The target was a carrier domain-containing protein from Bordetella, possibly a single domain of it: MKNTSLEEFIESFLTACDFVEDVRVTGQSRFDEMADFDSLAMLGVIIMMEAEYGRPVTADKVFTLGTVGALHAYAQGAA

The starting binder was an antibody Fv: VH: QITLKESGPTLVKPTQTLTLTCTVSGFSLSTSRMHWIRQPPGKALEWLGVILLAGRKYYNAAFMSRLTITKDNSKNQVVLTMNNMDPVDTATYYCAREDAAAGALVYWGQGTLVTVSS VL: DIQMTQSPSSLSASVGDRVTITCKASQDIYRYLAWYQQKPGKAPKLLIYDASSRYTGVPDRFSGSGYGTDFTFTISSLQPEDIATYFCQQTKSNSDTFGQGTKLEIK

A model of the two together, with the target as the first chain:
Amino acid sequence: MKNTSLEEFIESFLTACDFVEDVRVTGQSRFDEMADFDSLAMLGVIIMMEAEYGRPVTADKVFTLGTVGALHAYAQGAA
Amino acid sequence: QITLKESGPTLVKPTQTLTLTCTVSGFSLSTSRMHWIRQPPGKALEWLGVILLAGRKYYNAAFMSRLTITKDNSKNQVVLTMNNMDPVDTATYYCAREDAAAGALVYWGQGTLVTVSS
Amino acid sequence: DIQMTQSPSSLSASVGDRVTITCKASQDIYRYLAWYQQKPGKAPKLLIYDASSRYTGVPDRFSGSGYGTDFTFTISSLQPEDIATYFCQQTKSNSDTFGQGTKLEIK
């Protein structure tokens, strides 16, 4: 399980999403308010969560967590 | 304790290049989005630009032709360079650190007044 | 380019009054808006982020609301120490934009 700061997690998140446009992401960014967050970006995030953090997620779990900050907390061991 | 301090010349002549250094402590630049903002006396805040963790930069379109932001993570320094200064560029210049959790500018330097005149 | 229009540009109110300041964005910024307080000679301080979230240590009398393009900042009961200029800032894009500011004075 990788222990990273929120800032480092956001860089991994942006890499995993591989957005075409420059998308601003912060801990408060909500997945349902991120127009560029499509099914390919979601797949990238799911792969990143398992490969880098050892914490598998489903698409439903990502949206239930709601924000990038909450996803980071989950990656760090939160329920 | 997180601190930010702007340093550089307080008087610059028209057409000269301004170089300001933001020296930080209490955190790593490699994990922070760092901004420059200015405020002409008695006027609104003007955002100048940001440098991201990996060094990617975004600039205010009004200034991008003469503005450069760089950083040296090992020296804890973020540097603002602004070419071709004019009296209208007289302002207090701030560096600020974004808090990633809030997505907003939480930590500011005290600012440094730069006067541009002959 | 997202433009932020803040109003009023100045206002005077009495201690205990409810004060309201607005910001309008030129395009949808969802809830990605911050409010700052700036006292003379000092750097701005963050009060509100994410349109309505109060930053740590900020008194309960400060609040924010809004979504999309229209945002409101409220001081529920004005105190003497609240004399300052208040700024909104959109935080949706990588090119941050500030409102013009609202200078608040006490009668």

The site ran from an acidic helix on the target, bearing E7, E8, E11 and the hydrophobic L14, to a loop region spanning D22 to E33. The heavy chain (HC) covered the helix and reached the loop, where the light chain (LC) also sat. Binder residues carry an HC or LC label and are numbered sequentially along each chain; unlabelled residues are the target's. All structures and binding effects here were computed, and none was measured at the bench.

The first trial, HC R33->I, greatly increased predicted affinity. The arginine had sat close to another positive charge, R24, whereas the isoleucine rested against E7. Nearby, HC L53 gave up E11, HC A54 picked it up, and HC R56 formed a salt bridge with E11 and lay against L14. Relief of the charge repulsion probably contributed, as may the rearrangement along the helix. This variant became the baseline.

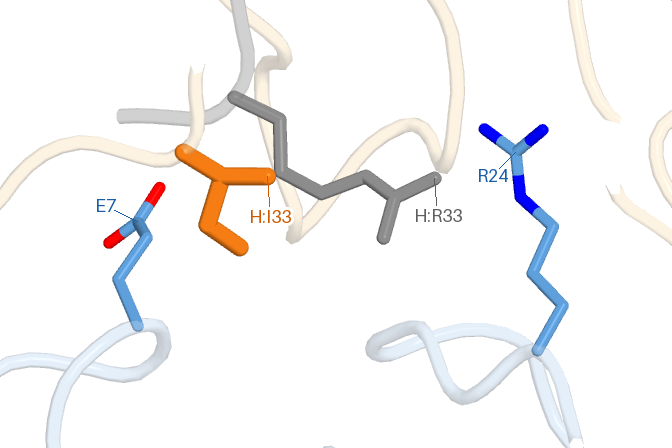
HC R33->I near E7 and R24, with the old side chain in gray, the new one in orange and the target's residues in blue. These views use one predicted model apiece and draw its polar contacts as dashes; the text counts only contacts that most of the models share.

With LC Y32->D, predicted binding was far weaker. The tyrosine had lain against Q28, S29 and E33, hydrogen bonding to E33 and the R30 backbone. The variant could not be placed reliably, so its contacts are unknown. Aspartate presumably lacked the ring's reach and surface, and would have brought a negative charge toward E33.

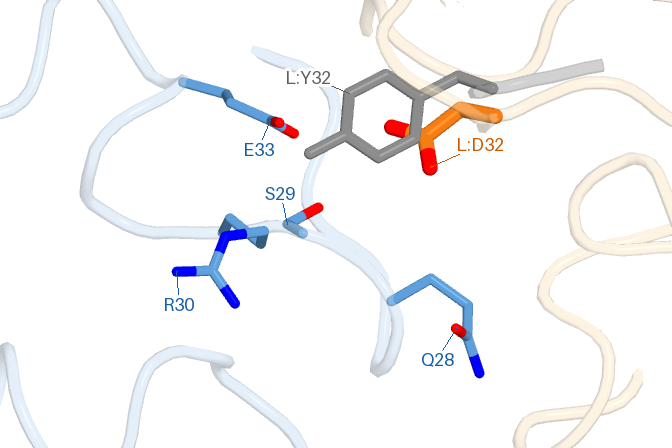
LC Y32->D, overlaid on the baseline pose, with target Q28, S29, R30 and E33.

HC A101->R was computed to be unfavorable. Both residues hydrogen bonded to Q28 through their backbone, so the long side chain added no contact of its own. HC T31 lost its packing against E8, though how that followed from the substitution was unclear.

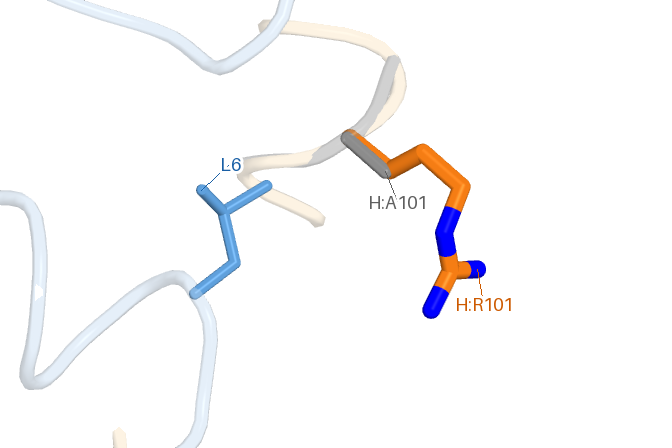
HC A101->R beside target L6.

The pair HC A104->G/LC S93->P lowered predicted affinity sharply. Both original residues only grazed R24; the proline still did, while the glycine had no lasting contact. The binder shifted, with HC T31 moving from E8 to E11, HC I33 and HC L53 leaving E7, and HC L52 meeting D22 and V23. Glycine loosens a backbone and proline restricts it, so either could have reshaped its loop.

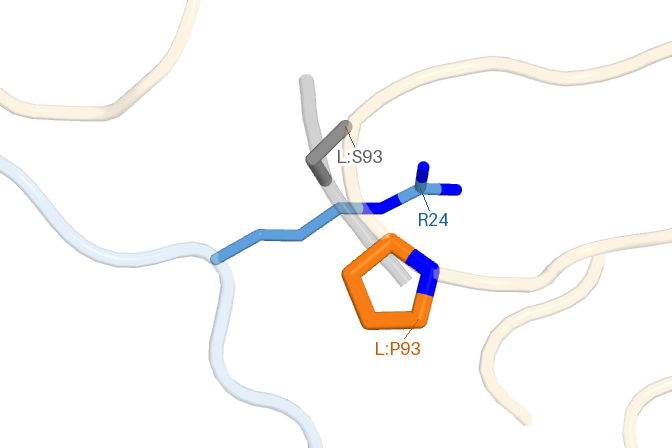
LC S93->P beside target R24.

Predicted binding was much weaker after HC R56->S. The arginine had paired with E11, packed against L14 and hydrogen bonded to T15, and serine was apparently too short to do any of this. HC I33 also came away from E7. New contacts elsewhere, including a salt bridge from HC R97 to E7, did not compensate.

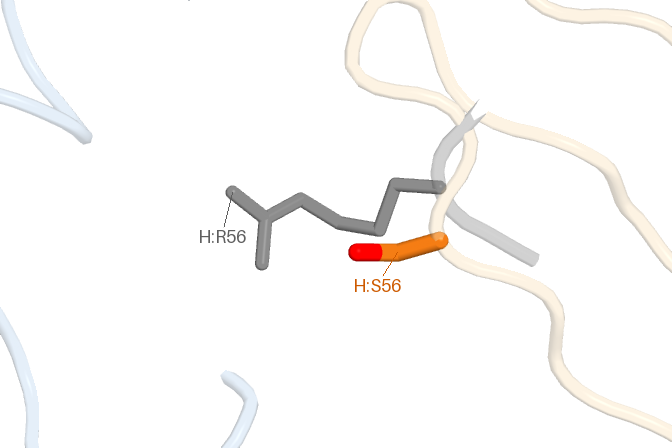
HC R56->S, with the earlier binder overlaid on the new pose and no target residue near enough to show.

HC A104->D caused a large decrease in predicted affinity. Although the alanine had brushed R24, the aspartate formed no salt bridge or other stable contact. The binder shifted again, losing packing at E7 and E8 as HC L52 and HC A54 moved onto the loop around D22. Both trials that replaced this alanine disturbed the pose, which suggests that it helped shape CDR-H3.

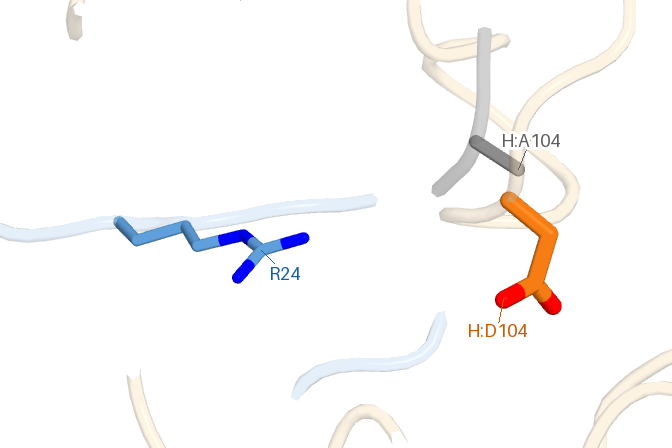
HC A104->D near target R24.

The substitution HC A100->N was computed to be strongly unfavorable. The alanine had nestled against L6 and E7, with its backbone hydrogen bonded to E7 and to the backbone of G27. No dependable pose emerged for the variant. A larger, polar side chain probably fitted poorly where the chains approached so closely.

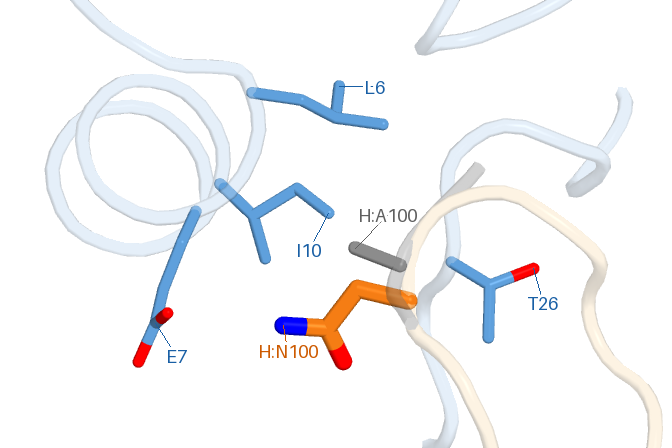
HC A100->N among target L6, E7, I10 and T26.

For LC D50->L, predicted affinity was lower. Leucine packed against Q28 as aspartate had, but LC Y32 lost its contact there and HC T31 left E8, while HC L52 gained E11. A hydrophobic side chain may have been a poorer neighbor for the glutamine's polar amide.

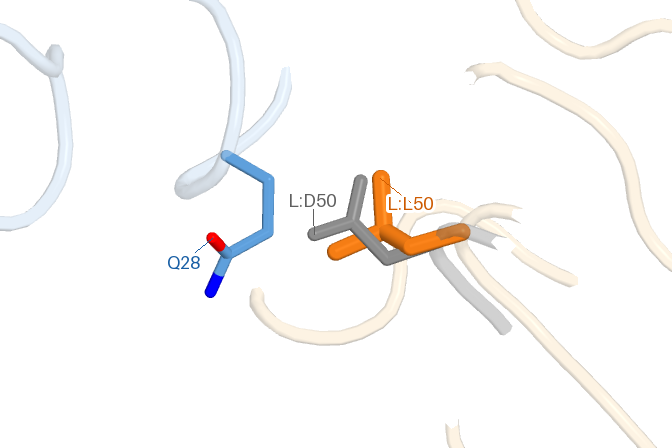
LC D50->L beside target Q28.

Together, HC Y58->K/HC A102->Q made predicted binding far weaker. The lysine kept the tyrosine's packing against D22 and added a salt bridge, while the glutamine, like the alanine, only skimmed Q28. On the helix, however, HC A54 lost E11 and HC R56 lost L14 and T15. These losses may have outweighed the new charge pair, but neither substitution could be blamed individually.

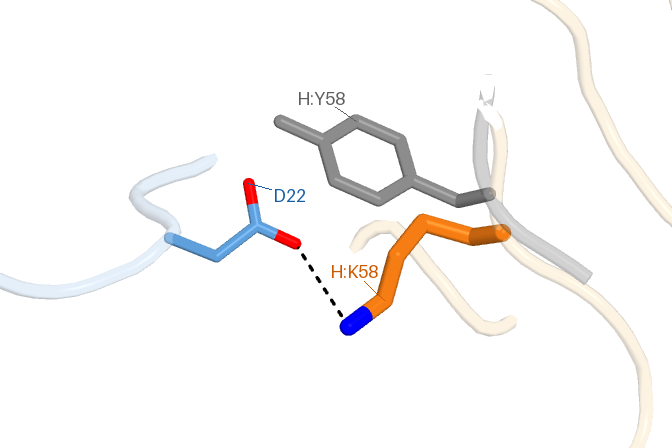
HC Y58->K beside target D22, with the earlier binder overlaid on the new pose.

Predicted affinity decreased steeply with LC T91->W. The threonine had scarcely reached R24, whereas the tryptophan packed against R24 and T26. Elsewhere, HC D99 moved away from the like-charged E7, but the HC A100 backbone lost its hydrogen bond to E7 and HC T31 lost E8. The bulky ring may have gained its contacts by nudging the HC out of place.

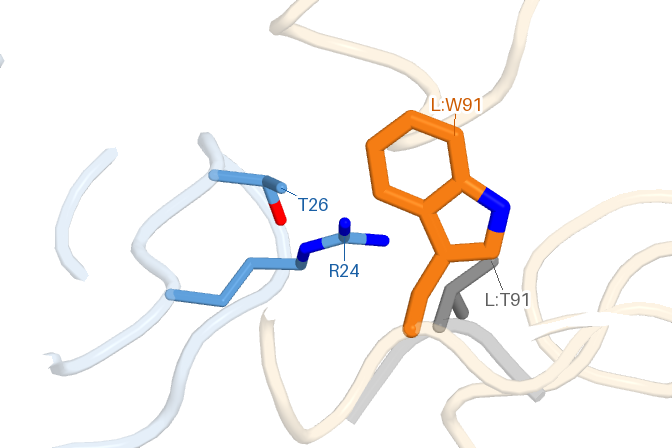
LC T91->W with target R24 and T26.

The combination HC A54->R/LC R31->K was computed to be highly unfavorable. HC R54 kept the packing against E11 and added a backbone hydrogen bond, but no salt bridge. LC R31 had paired with E33 and lain against R30 despite their shared charge; the lysine merely brushed Q28. The bond from HC A100 to E7 also disappeared. Losing the E33 salt bridge was a plausible cause, though the substitutions were not tested separately. The baseline still carried only HC R33->I.

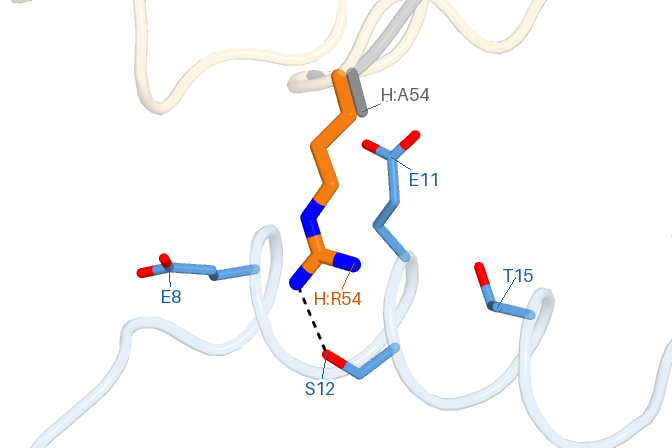
HC A54->R with target E8, E11, S12 and T15.

With HC L52->Y/LC S95->Q, predicted affinity increased. The leucine had only grazed E11 and L14, and the longer tyrosine packed against L14. The glutamine made glancing contact with D22, where serine had no consistent partner. Covering a hydrophobic residue with an aromatic ring is a reasonable explanation, but the gain belonged to the pair, and both entered the baseline.

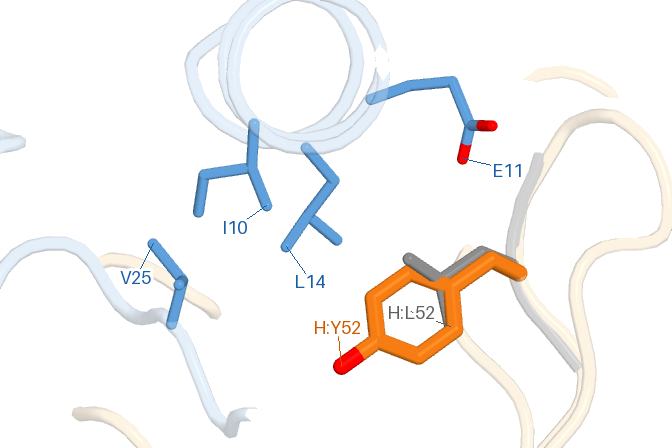
HC L52->Y with target I10, E11, L14 and V25.

LC D96->T left predicted affinity essentially unchanged. The aspartate had formed a salt bridge with R24 in the starting design, but in this baseline it had no stable target contact, and neither did the threonine. A new backbone hydrogen bond from LC T91 to R24 brought no evident benefit, and the aspartate was kept.

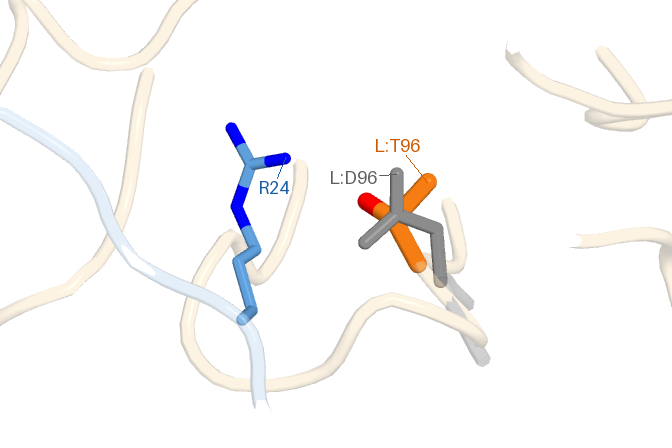
LC D96->T near target R24.

After HC A100->V, predicted affinity was much lower. Valine retained the packing against L6 and E7 and the bond to G27, and also reached I10, but the backbone hydrogen bond to E7 was gone. The LC gained contacts at E33 and R24, while LC R31 lost Q28 and R30. As with asparagine, the likely problem was size, and the alanine stayed.

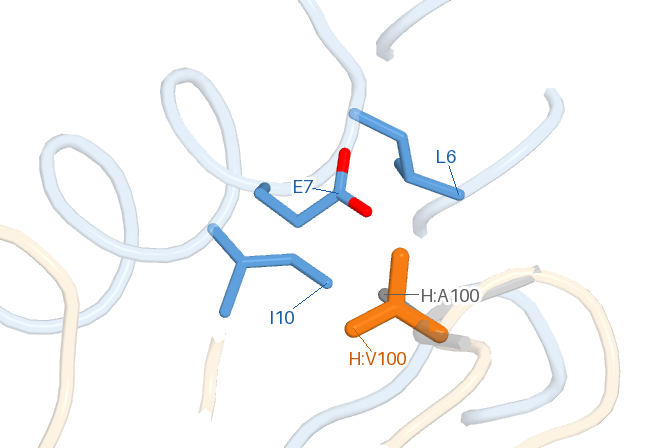
HC A100->V among target L6, E7 and I10.

HC L53->P made predicted binding stronger. Proline kept the leucine's contacts with E7 and E8 and added E11. HC Y52 now also packed against E11, and the backbones of HC A54 and HC G55 hydrogen bonded to it, while that glutamate lost its packing with HC A54 and its salt bridge with HC R56. The rigid ring may have set CDR-H2 in a shape that presented its backbone to E11. The substitution was carried forward.

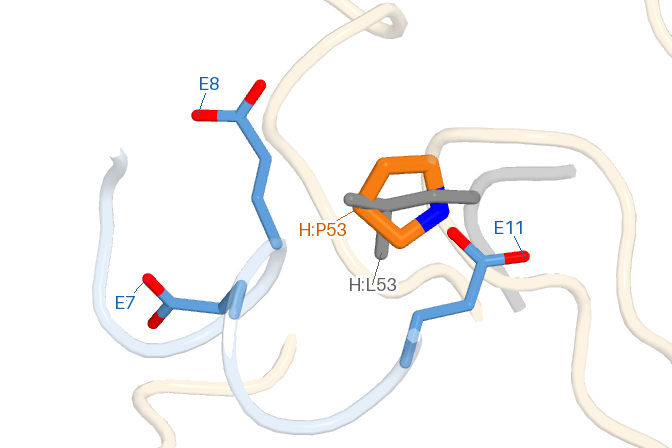
HC L53->P with target E7, E8 and E11.

The best design overall carried HC R33->I/HC L52->Y/HC L53->P/LC S95->Q. Its predicted affinity was far higher than the start's, and its interface was modelled with confidence.

Its sequence was: VH: QITLKESGPTLVKPTQTLTLTCTVSGFSLSTSIMHWIRQPPGKALEWLGVIYPAGRKYYNAAFMSRLTITKDNSKNQVVLTMNNMDPVDTATYYCAREDAAAGALVYWGQGTLVTVSS VL: DIQMTQSPSSLSASVGDRVTITCKASQDIYRYLAWYQQKPGKAPKLLIYDASSRYTGVPDRFSGSGYGTDFTFTISSLQPEDIATYFCQQTKSNQDTFGQGTKLEIK

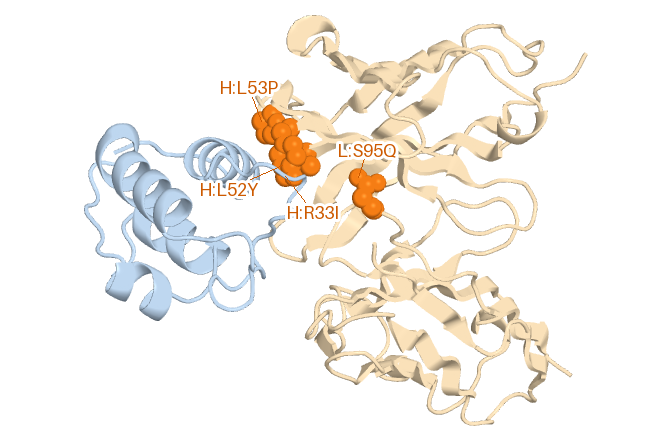
The whole final complex, with the target in pale blue, the binder in pale orange and the side chains that differ from the start as orange spheres.

Along the target's helix, the predictions favored isoleucine over a positive charge at HC 33, proline at HC 53, and the long arginine at HC 56 across E11, L14 and T15. Tyrosine at HC 52, against L14, was favored jointly with glutamine at LC 95, which hydrogen bonded to D22 in the final model. In CDR-H3 they favored alanine at HC 100, HC 101 and HC 104, with backbone hydrogen bonds providing much of the contact; HC E98 paired with R24 but was never varied. On the target's loop, they favored tyrosine at LC 32, aspartate over leucine at LC 50 and, less certainly, arginine at LC 31 and tyrosine at HC 58. They argued against extra bulk at HC 100 or LC 91, aspartate at LC 32 or HC 104, and new local contacts that came at the cost of the existing fit along the helix.